Side-chain choices in a nanobody against a bacterial acyl-CoA hydrolase

The target is a bacterial acyl-CoA hydrolase, an enzyme that cleaves thioesters of coenzyme A. The site on it comprises one face of a helix, the loop that follows, and the edge of a neighbouring strand.

Target sequence: MARPSDANIYGDVFGGWIMSHVDIAASLVAARRANGRVVTVAVNSFVFKQPVFVGDLLSFYADVVRTGRTSMTIDVEVFAQRMHAPNNVVRVTEASLTFVATGDDRRPRPIPPL

Starting nanobody: QVQLVESGGGLVQPGGSLRLSCAASGFTFSDSWMTWVRQAPGKGPEWIAVIVNDLVIIRTDSTKGRFTISRDNAKNTLYLQMTSLKPEDTALYYCAKDKDNTFFNGYDYRGPGTQVTVSS

The two are predicted to dock like this:
């Protein structure tokens, strides 16, 4: 029997939910930089700073911090605004991910110039 | 017909705050990916923040912790809260959406924009 464990910082349903949303946020930023298709090739780091609670409003601060010929590194910070204390905004996650721009043939392609 | 109309811009001193609004009509607002973009004179468009359902993505580099995107689906309105404004933030700010909820081209539909001028 597989059950969701209680929410905590050790990778239950909330941990996996945050990781998937960080990947989505980073991939959108990477795809816009690449003007097209990207694929995640590495999660360089992923640090849970504080728990995320039901009702938290999450904001994902993302930027391209390094660009290679076909690759991009995206740093992500995640902030939670607590539902019952809206001025209480805390950093809950820090992450770094690497993406590769791909073509229609799914092979790496050069990232367009700015 | 998609319509986006921005408001809330103006002249503000450095360190000031503004809240921009984008009134939307002609599409299902709550399902749409919405983006704030700015364009300074002589420069290309710069995306600032995008909202995808409950996922808010904010560009970190030039706005670092100063800008927040939100929306009110009951009012079909998108917001950009700006604080600690700097002269570098002077630009035409507009909201945008893609034709098909994507982020690649970001600007299939846009409003006329609202001018933000940060100057002493």
């Amino acid at each position: 029997m597989a059950r969701p464990s209680d929410a905590n910082i050790y990778g239950d349903v909330f941990g996996g939910w945050i990781m998937s949303h960080v990947d989505i946020a980073a991939s959108l930023v990477a795809a816009r930089r690449a003007n097209g298709r990207v694929v995640t090739v590495a999660v360089n780091s992923f640090v849970f700073k504080q728990p995320v609670f039901v009702g938290d409003l999450l904001s994902f601060y993302a930027d391209v911090v390094r660009t290679g010929r076909t690759s991009m590194t995206i740093d992500v910070e995640v902030f939670a605004q607590r539902m019952h204390a809206p001025n209480n905004v805390v950093r809950v996650t820090e992450a770094s991910l690497t993406f590769v721009a791909t073509g229609d043939d799914r092979r790496p392609r050069p990232i367009p110039p700015l | 017909q998609v319509q986006l109309v921005e408001s809330g811009g103006g002249l503000v001193q450095p360190g000031g705050s503004l809240r921009l609004s984008c009134a939307a009509s002609g599409f299902t607002f709550s399902d749409s990916w919405m983006t704030w973009v700015r364009q300074a004179p002589g420069k290309g468009p710069e995306w600032i923040a995008v909202i995808v359902n409950d996922l808010v993505i904010i560009r970190t580099d030039s706005t670092k912790g100063r800008f927040t995107i939100s929306r009110d689906n009951a009012k079909n309105t998108l917001y950009l809260q700006m604080t600690s404004l700097k002269p570098e933030d002077t630009a035409l700010y507009y909201c945008a959406k893609d034709k098909d909820n994507t982020f690649f081209n970001g600007y299939d539909y846009r409003g006329p924009g609202t001018q933000v001028t940060v100057s002493s």

All structures and binding outcomes described here come from computation, not measurement. Residues are numbered sequentially along each chain, not by an antibody scheme.

At the start, the binder's CDR2 loop pairs with the target strand, while CDR3 lies against the helix and loop. Each candidate is compared with the baseline, the best design so far.

The first candidate, p.Ile57Met, gives an interface predicted to be less stable. Ile57 in CDR2 rests against Ala25 and Leu28 of the target helix. A flexible methionine may fit there less well than a compact, branched side chain, but no reliable pose emerges to confirm this.

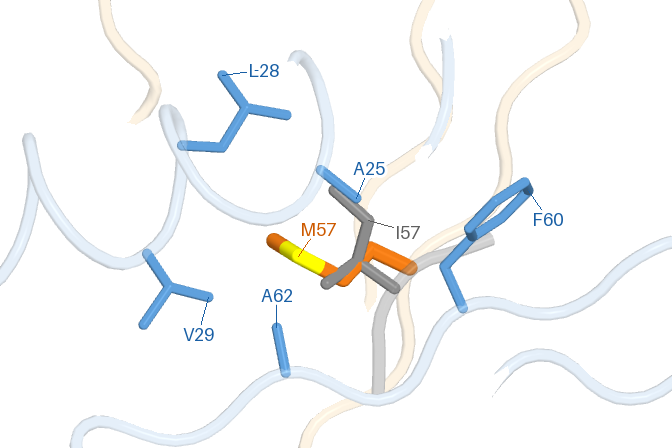
The p.Ile57Met change, with the old side chain gray, the new one orange, and target residues including Ala25 and Leu28 blue. Only one of the repeated predictions is pictured each time, with dashes for its possible hydrogen bonds; a bond that most other predictions lack is treated as absent in the text.

With p.Ile58Phe, predicted target engagement improves. Either residue forms backbone hydrogen bonds with target Phe60 and Ala62 and lies against Tyr61, but the ring also reaches target Ser59. That added surface may explain the gain, although binder Leu55 loses contact with target Ala25. Phe58 enters the baseline.

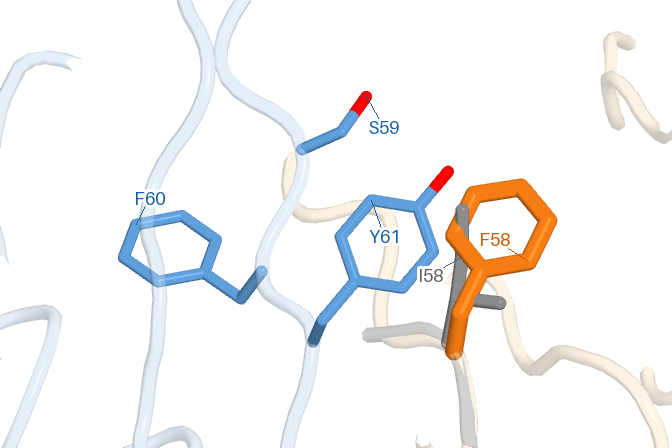
The p.Ile58Phe change beside target Ser59, Phe60 and Tyr61.

The prediction for p.Phe58Trp is greatly reduced binding. Phenylalanine fits against target Ser59 and Tyr61, whereas this candidate cannot be placed with confidence. The larger indole may be too bulky for the paired strands.

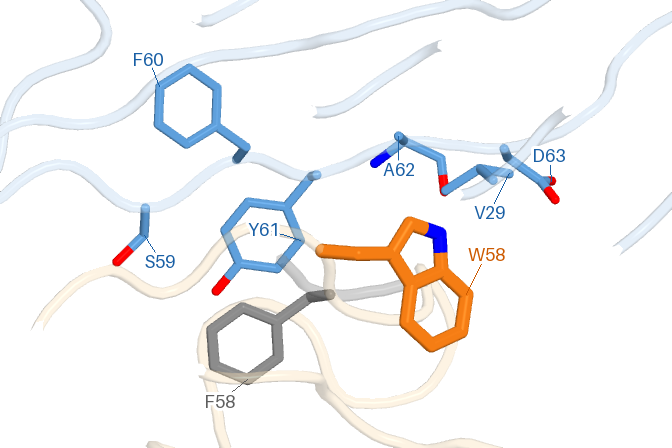
The p.Phe58Trp change overlaid on the baseline pose, near target Ser59 to Asp63.

The binder carrying p.Phe103His is predicted to underperform the baseline. Phe103 in CDR3 touches target Leu28 and Arg32; histidine keeps Leu28 but trades Arg32 for Ala31. Binder Thr35, Val50 and Phe104 gain contacts, yet Phe104 loses a backbone hydrogen bond to target Arg32. A smaller, more polar ring probably suits this patch less well.

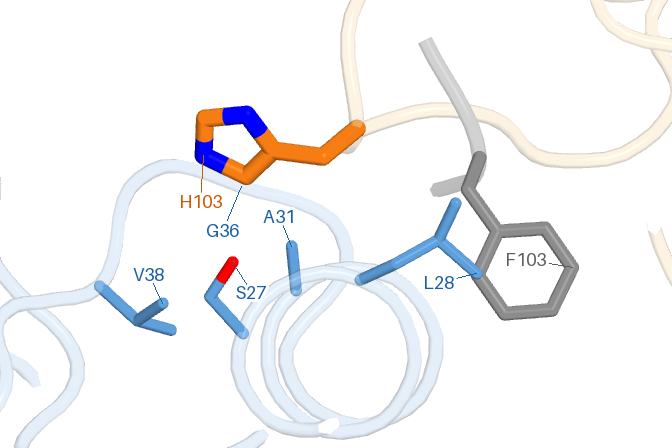
The p.Phe103His change in the new pose, with target Ser27, Leu28 and Ala31.

After p.Gly106Tyr, the interface is expected to be far less stable. Gly106 in CDR3 only grazes target Arg32, and the tyrosine candidate has no dependable pose. There may be no room for a ring, or the loop may need glycine's backbone freedom.

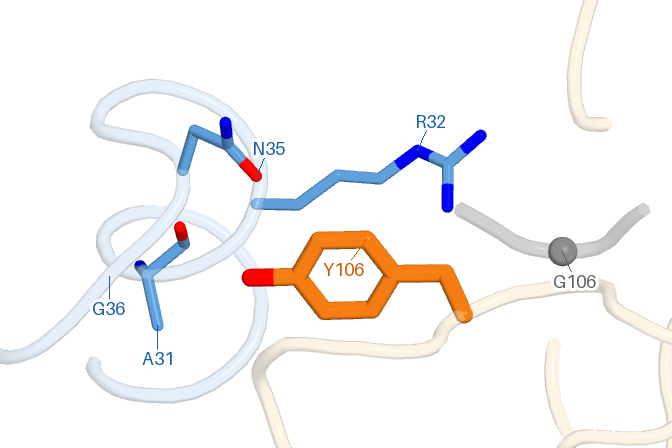
The p.Gly106Tyr change overlaid on the baseline pose, near target Arg32 and Asn35.

Computed engagement falls with p.Phe58Ser. Serine preserves the backbone pairing and the contact with target Tyr61, but no longer reaches Ser59. Binder Thr60 gains contacts with target Tyr61 and Asp63, while binder Phe104 loses its hydrogen bond to target Arg32. The gains apparently fail to offset the lost bond and nonpolar surface.

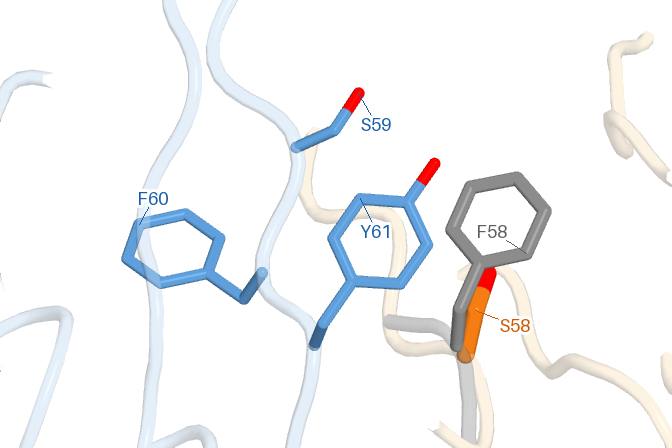
The p.Phe58Ser change beside target Ser59, Phe60 and Tyr61.

For p.Ile57Phe, the prediction is much weaker binding. Isoleucine's fit against target Ala25 and Leu28 gives way to an uncertain pose. Taken with the methionine result, this suggests that the position selects for shape as well as hydrophobicity.

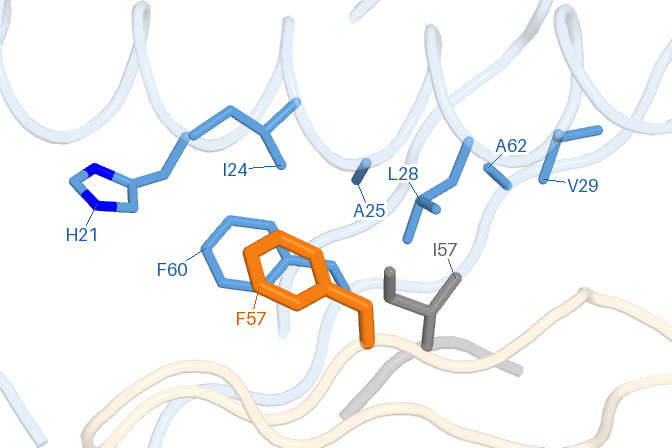
The p.Ile57Phe change among target Ala25, Leu28, Val29 and Phe60.

The candidate with p.Phe103Asp is expected to fall far short of the baseline. The ring that covers target Leu28 and Arg32 is gone, and no convincing pose remains. Aspartate might seem a natural partner for arginine, but burying a charge beside leucine is probably costly.

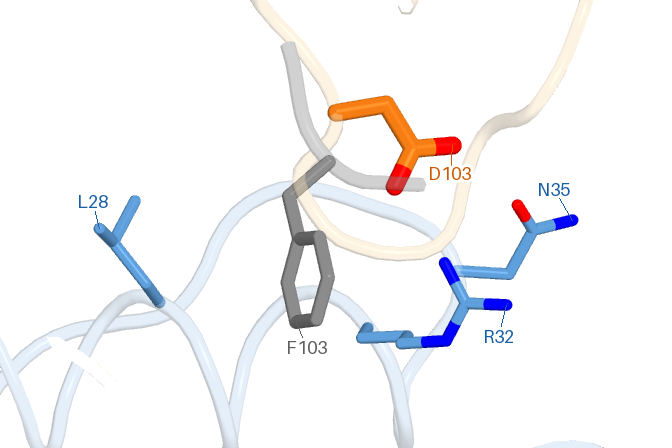
The p.Phe103Asp change overlaid on the baseline pose, near target Leu28, Arg32 and Asn35.

The modelled interface after p.Val56Pro is more stable. Both residues make a backbone hydrogen bond from CDR2 to target Phe60, and binder Phe104 loses its bond to target Arg32, so the contacts do not explain the gain. Proline may hold the loop in a shape suited to pairing. Pro56 joins Phe58 in the baseline.

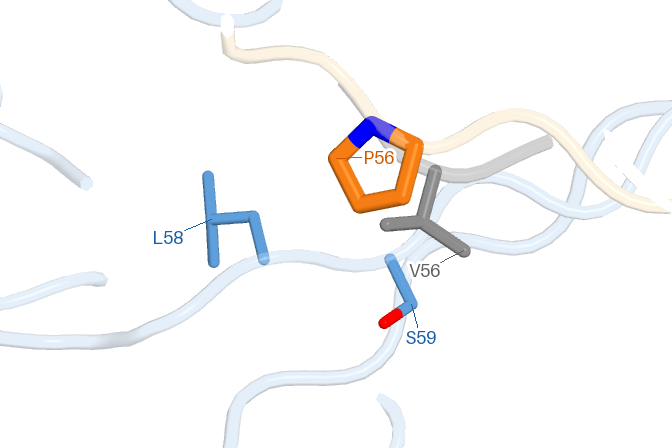
The p.Val56Pro change beside target Leu58 and Ser59.

With p.Phe104Asn, predicted engagement is comparable to the baseline. Phe104 in CDR3 spreads across target Ala31, Arg32, Asn35 and Gly36, whereas asparagine offers only a backbone hydrogen bond to Arg32. Either the ring contributes little or that bond compensates. Phe104 stays.

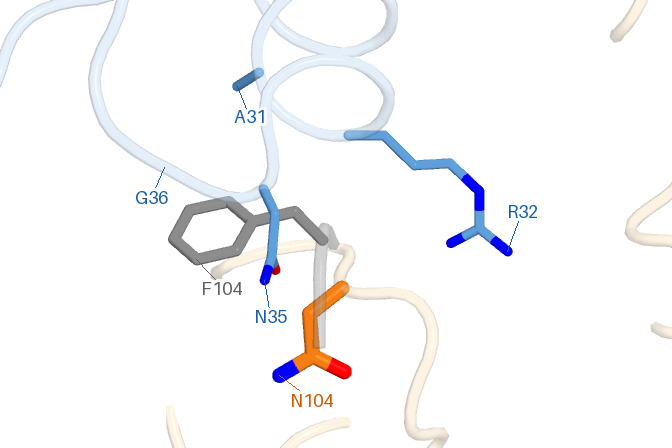
The p.Phe104Asn change with target Ala31, Arg32, Asn35 and Gly36.

The prediction for p.Phe104His is essentially unchanged binding. Histidine keeps the packing against target Ala31, Asn35 and Gly36 and bonds through its backbone to Arg32, while binder Phe103 loses its own such bond. The position appears tolerant, and the baseline stands.

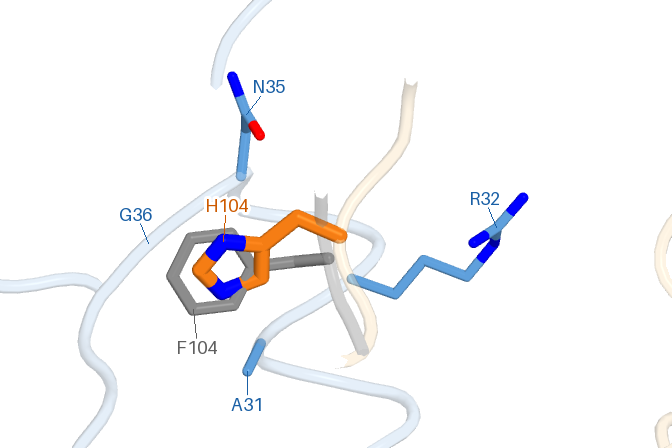
The p.Phe104His change with target Ala31, Arg32, Asn35 and Gly36.

The binder carrying p.Phe58His is predicted to trail the baseline by a wide margin. Phenylalanine's seat on target Ser59 and Tyr61 is replaced by no trustworthy pose. Polarity may contribute, though it cannot be the whole explanation, since serine does less harm.

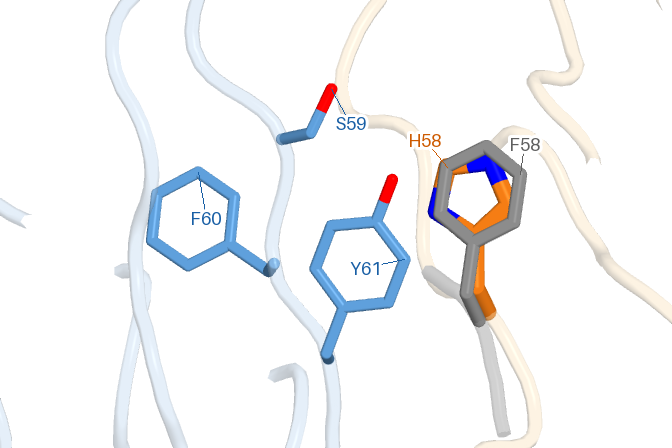
The p.Phe58His change beside target Ser59, Phe60 and Tyr61.

After p.Tyr107Thr, the computed interface is about as stable as before. Tyr107 in CDR3 leans on target Arg32 and hydrogen bonds to it, while threonine makes no lasting contact. Those interactions seem dispensable, but the change brings no advantage and Tyr107 remains.

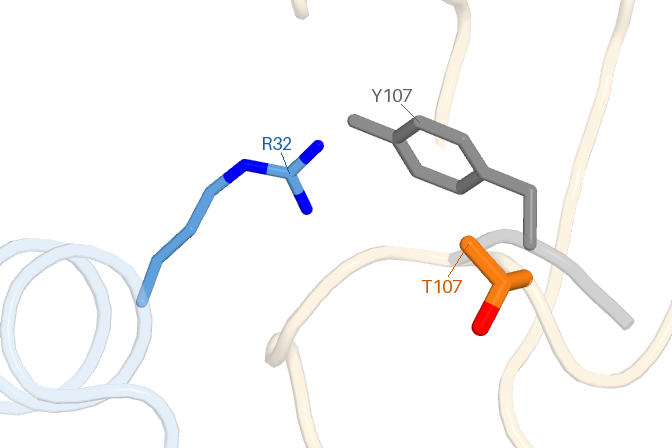
The p.Tyr107Thr change beside target Arg32.

Predicted engagement rises with p.Asp98Glu. Asp98 in CDR3 has no consistent target contact, whereas glutamate, a methylene longer, just reaches target Arg32. Bringing the opposite charges closer is a plausible cause, although the contact is marginal. Glu98 is carried forward.

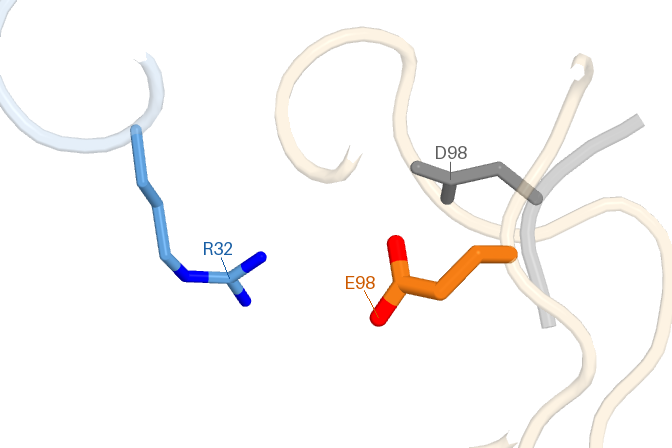
The p.Asp98Glu change beside target Arg32.

For p.Pro56Met, the prediction is a steep loss of binding. In the current baseline, proline touches target Leu58 and pairs with the backbone of Phe60; with methionine, the binder's placement is uncertain. Since valine is also accommodated, a compact residue that restricts the backbone may be what matters.

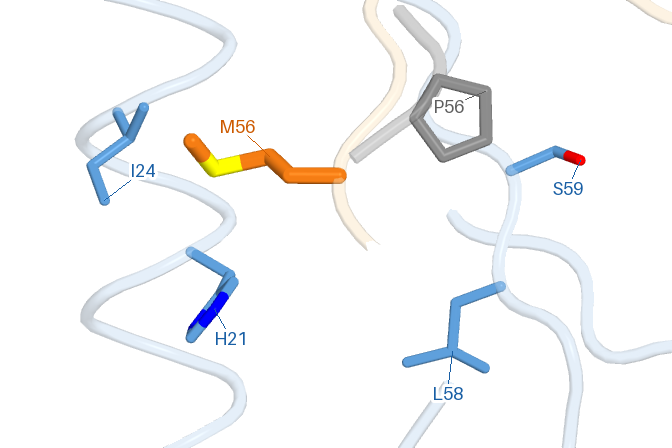
The p.Pro56Met change overlaid on the baseline pose, near target His21, Ile24, Leu58 and Ser59.

The candidate with p.Phe58Ile, which restores the starting residue, is predicted to outperform the baseline. Isoleucine keeps the backbone pairing and target Tyr61, while contact with target Ser59 passes to binder Pro56. Binder Thr60 and Asp61 gain backbone hydrogen bonds to target Asp63, and binder Lys64 loses its packing against target Tyr61 and Phe79 and its salt bridge to Glu77. The earlier preference is thus reversed, perhaps because Pro56 and Glu98 are now present, though neither is isolated as the cause. Ile58 enters the baseline.

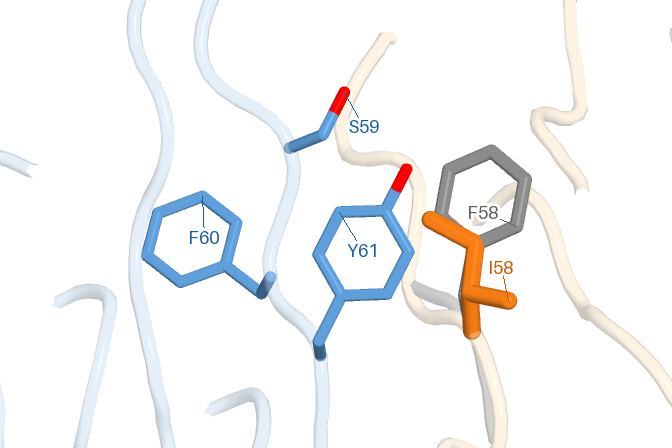
The p.Phe58Ile change beside target Ser59, Phe60 and Tyr61.

The interface after p.Phe103Lys is expected to be less stable. Lysine keeps target Leu28 and hydrogen bonds to Ser27, but gives up phenylalanine's contacts with Arg32, amid mixed gains and losses elsewhere. Losing the ring is the likely cost, and a positive charge near arginine may add to it.

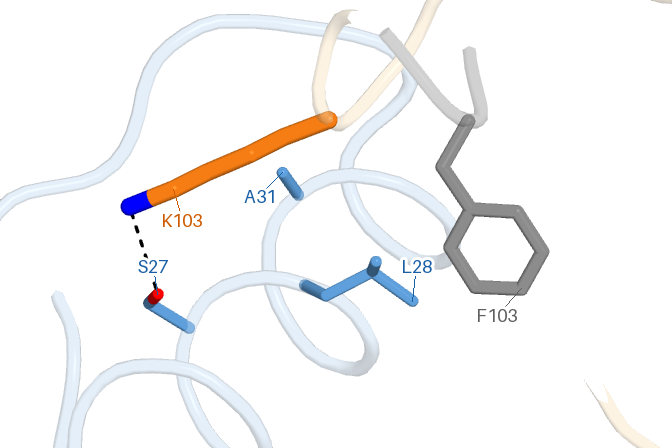
The p.Phe103Lys change in the new pose, with target Ser27, Leu28 and Ala31.

The best design overall differs from the start by p.Val56Pro and p.Asp98Glu. It is predicted to bind far better, with a confidently modelled interface in which binder Glu98 forms a salt bridge to target Arg32.

Final nanobody: QVQLVESGGGLVQPGGSLRLSCAASGFTFSDSWMTWVRQAPGKGPEWIAVIVNDLPIIRTDSTKGRFTISRDNAKNTLYLQMTSLKPEDTALYYCAKEKDNTFFNGYDYRGPGTQVTVSS

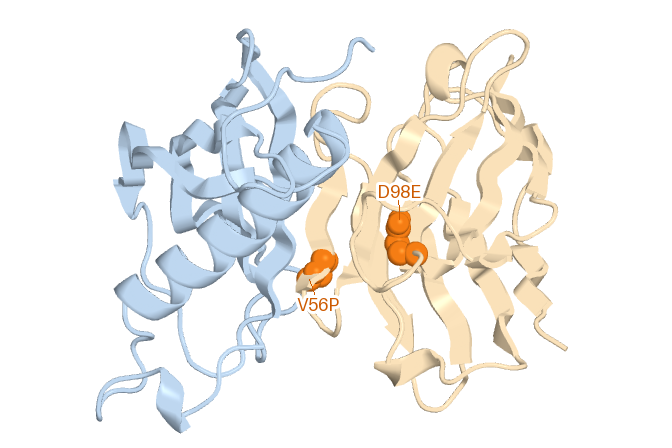
The final complex, with the target pale blue, the binder pale orange, and the side chains of Pro56 and Glu98 as orange spheres.

Against this target, the predictions favor a binder whose CDR2 backbone pairs with target Phe60 and Ala62. Along that stretch of the binder they prefer proline at 56, isoleucine at 57, and a moderately sized nonpolar residue at 58, either isoleucine or phenylalanine according to the rest of the sequence. Binder Trp33, Trp47, Val52 and Leu55 cover the target helix, and Thr60 and Asp61 meet target Asp63, although no candidate tests these positions.

In CDR3, the predictions favor phenylalanine at 103 against target Leu28 and Arg32, and an acid at 98 long enough to reach that arginine. Binder positions 104 and 107 accept the polar replacements tried. The choices to avoid are methionine at 56 or 57, phenylalanine at 57, tryptophan or polar residues at 58, polar or charged residues at 103, and a bulky ring in place of Gly106.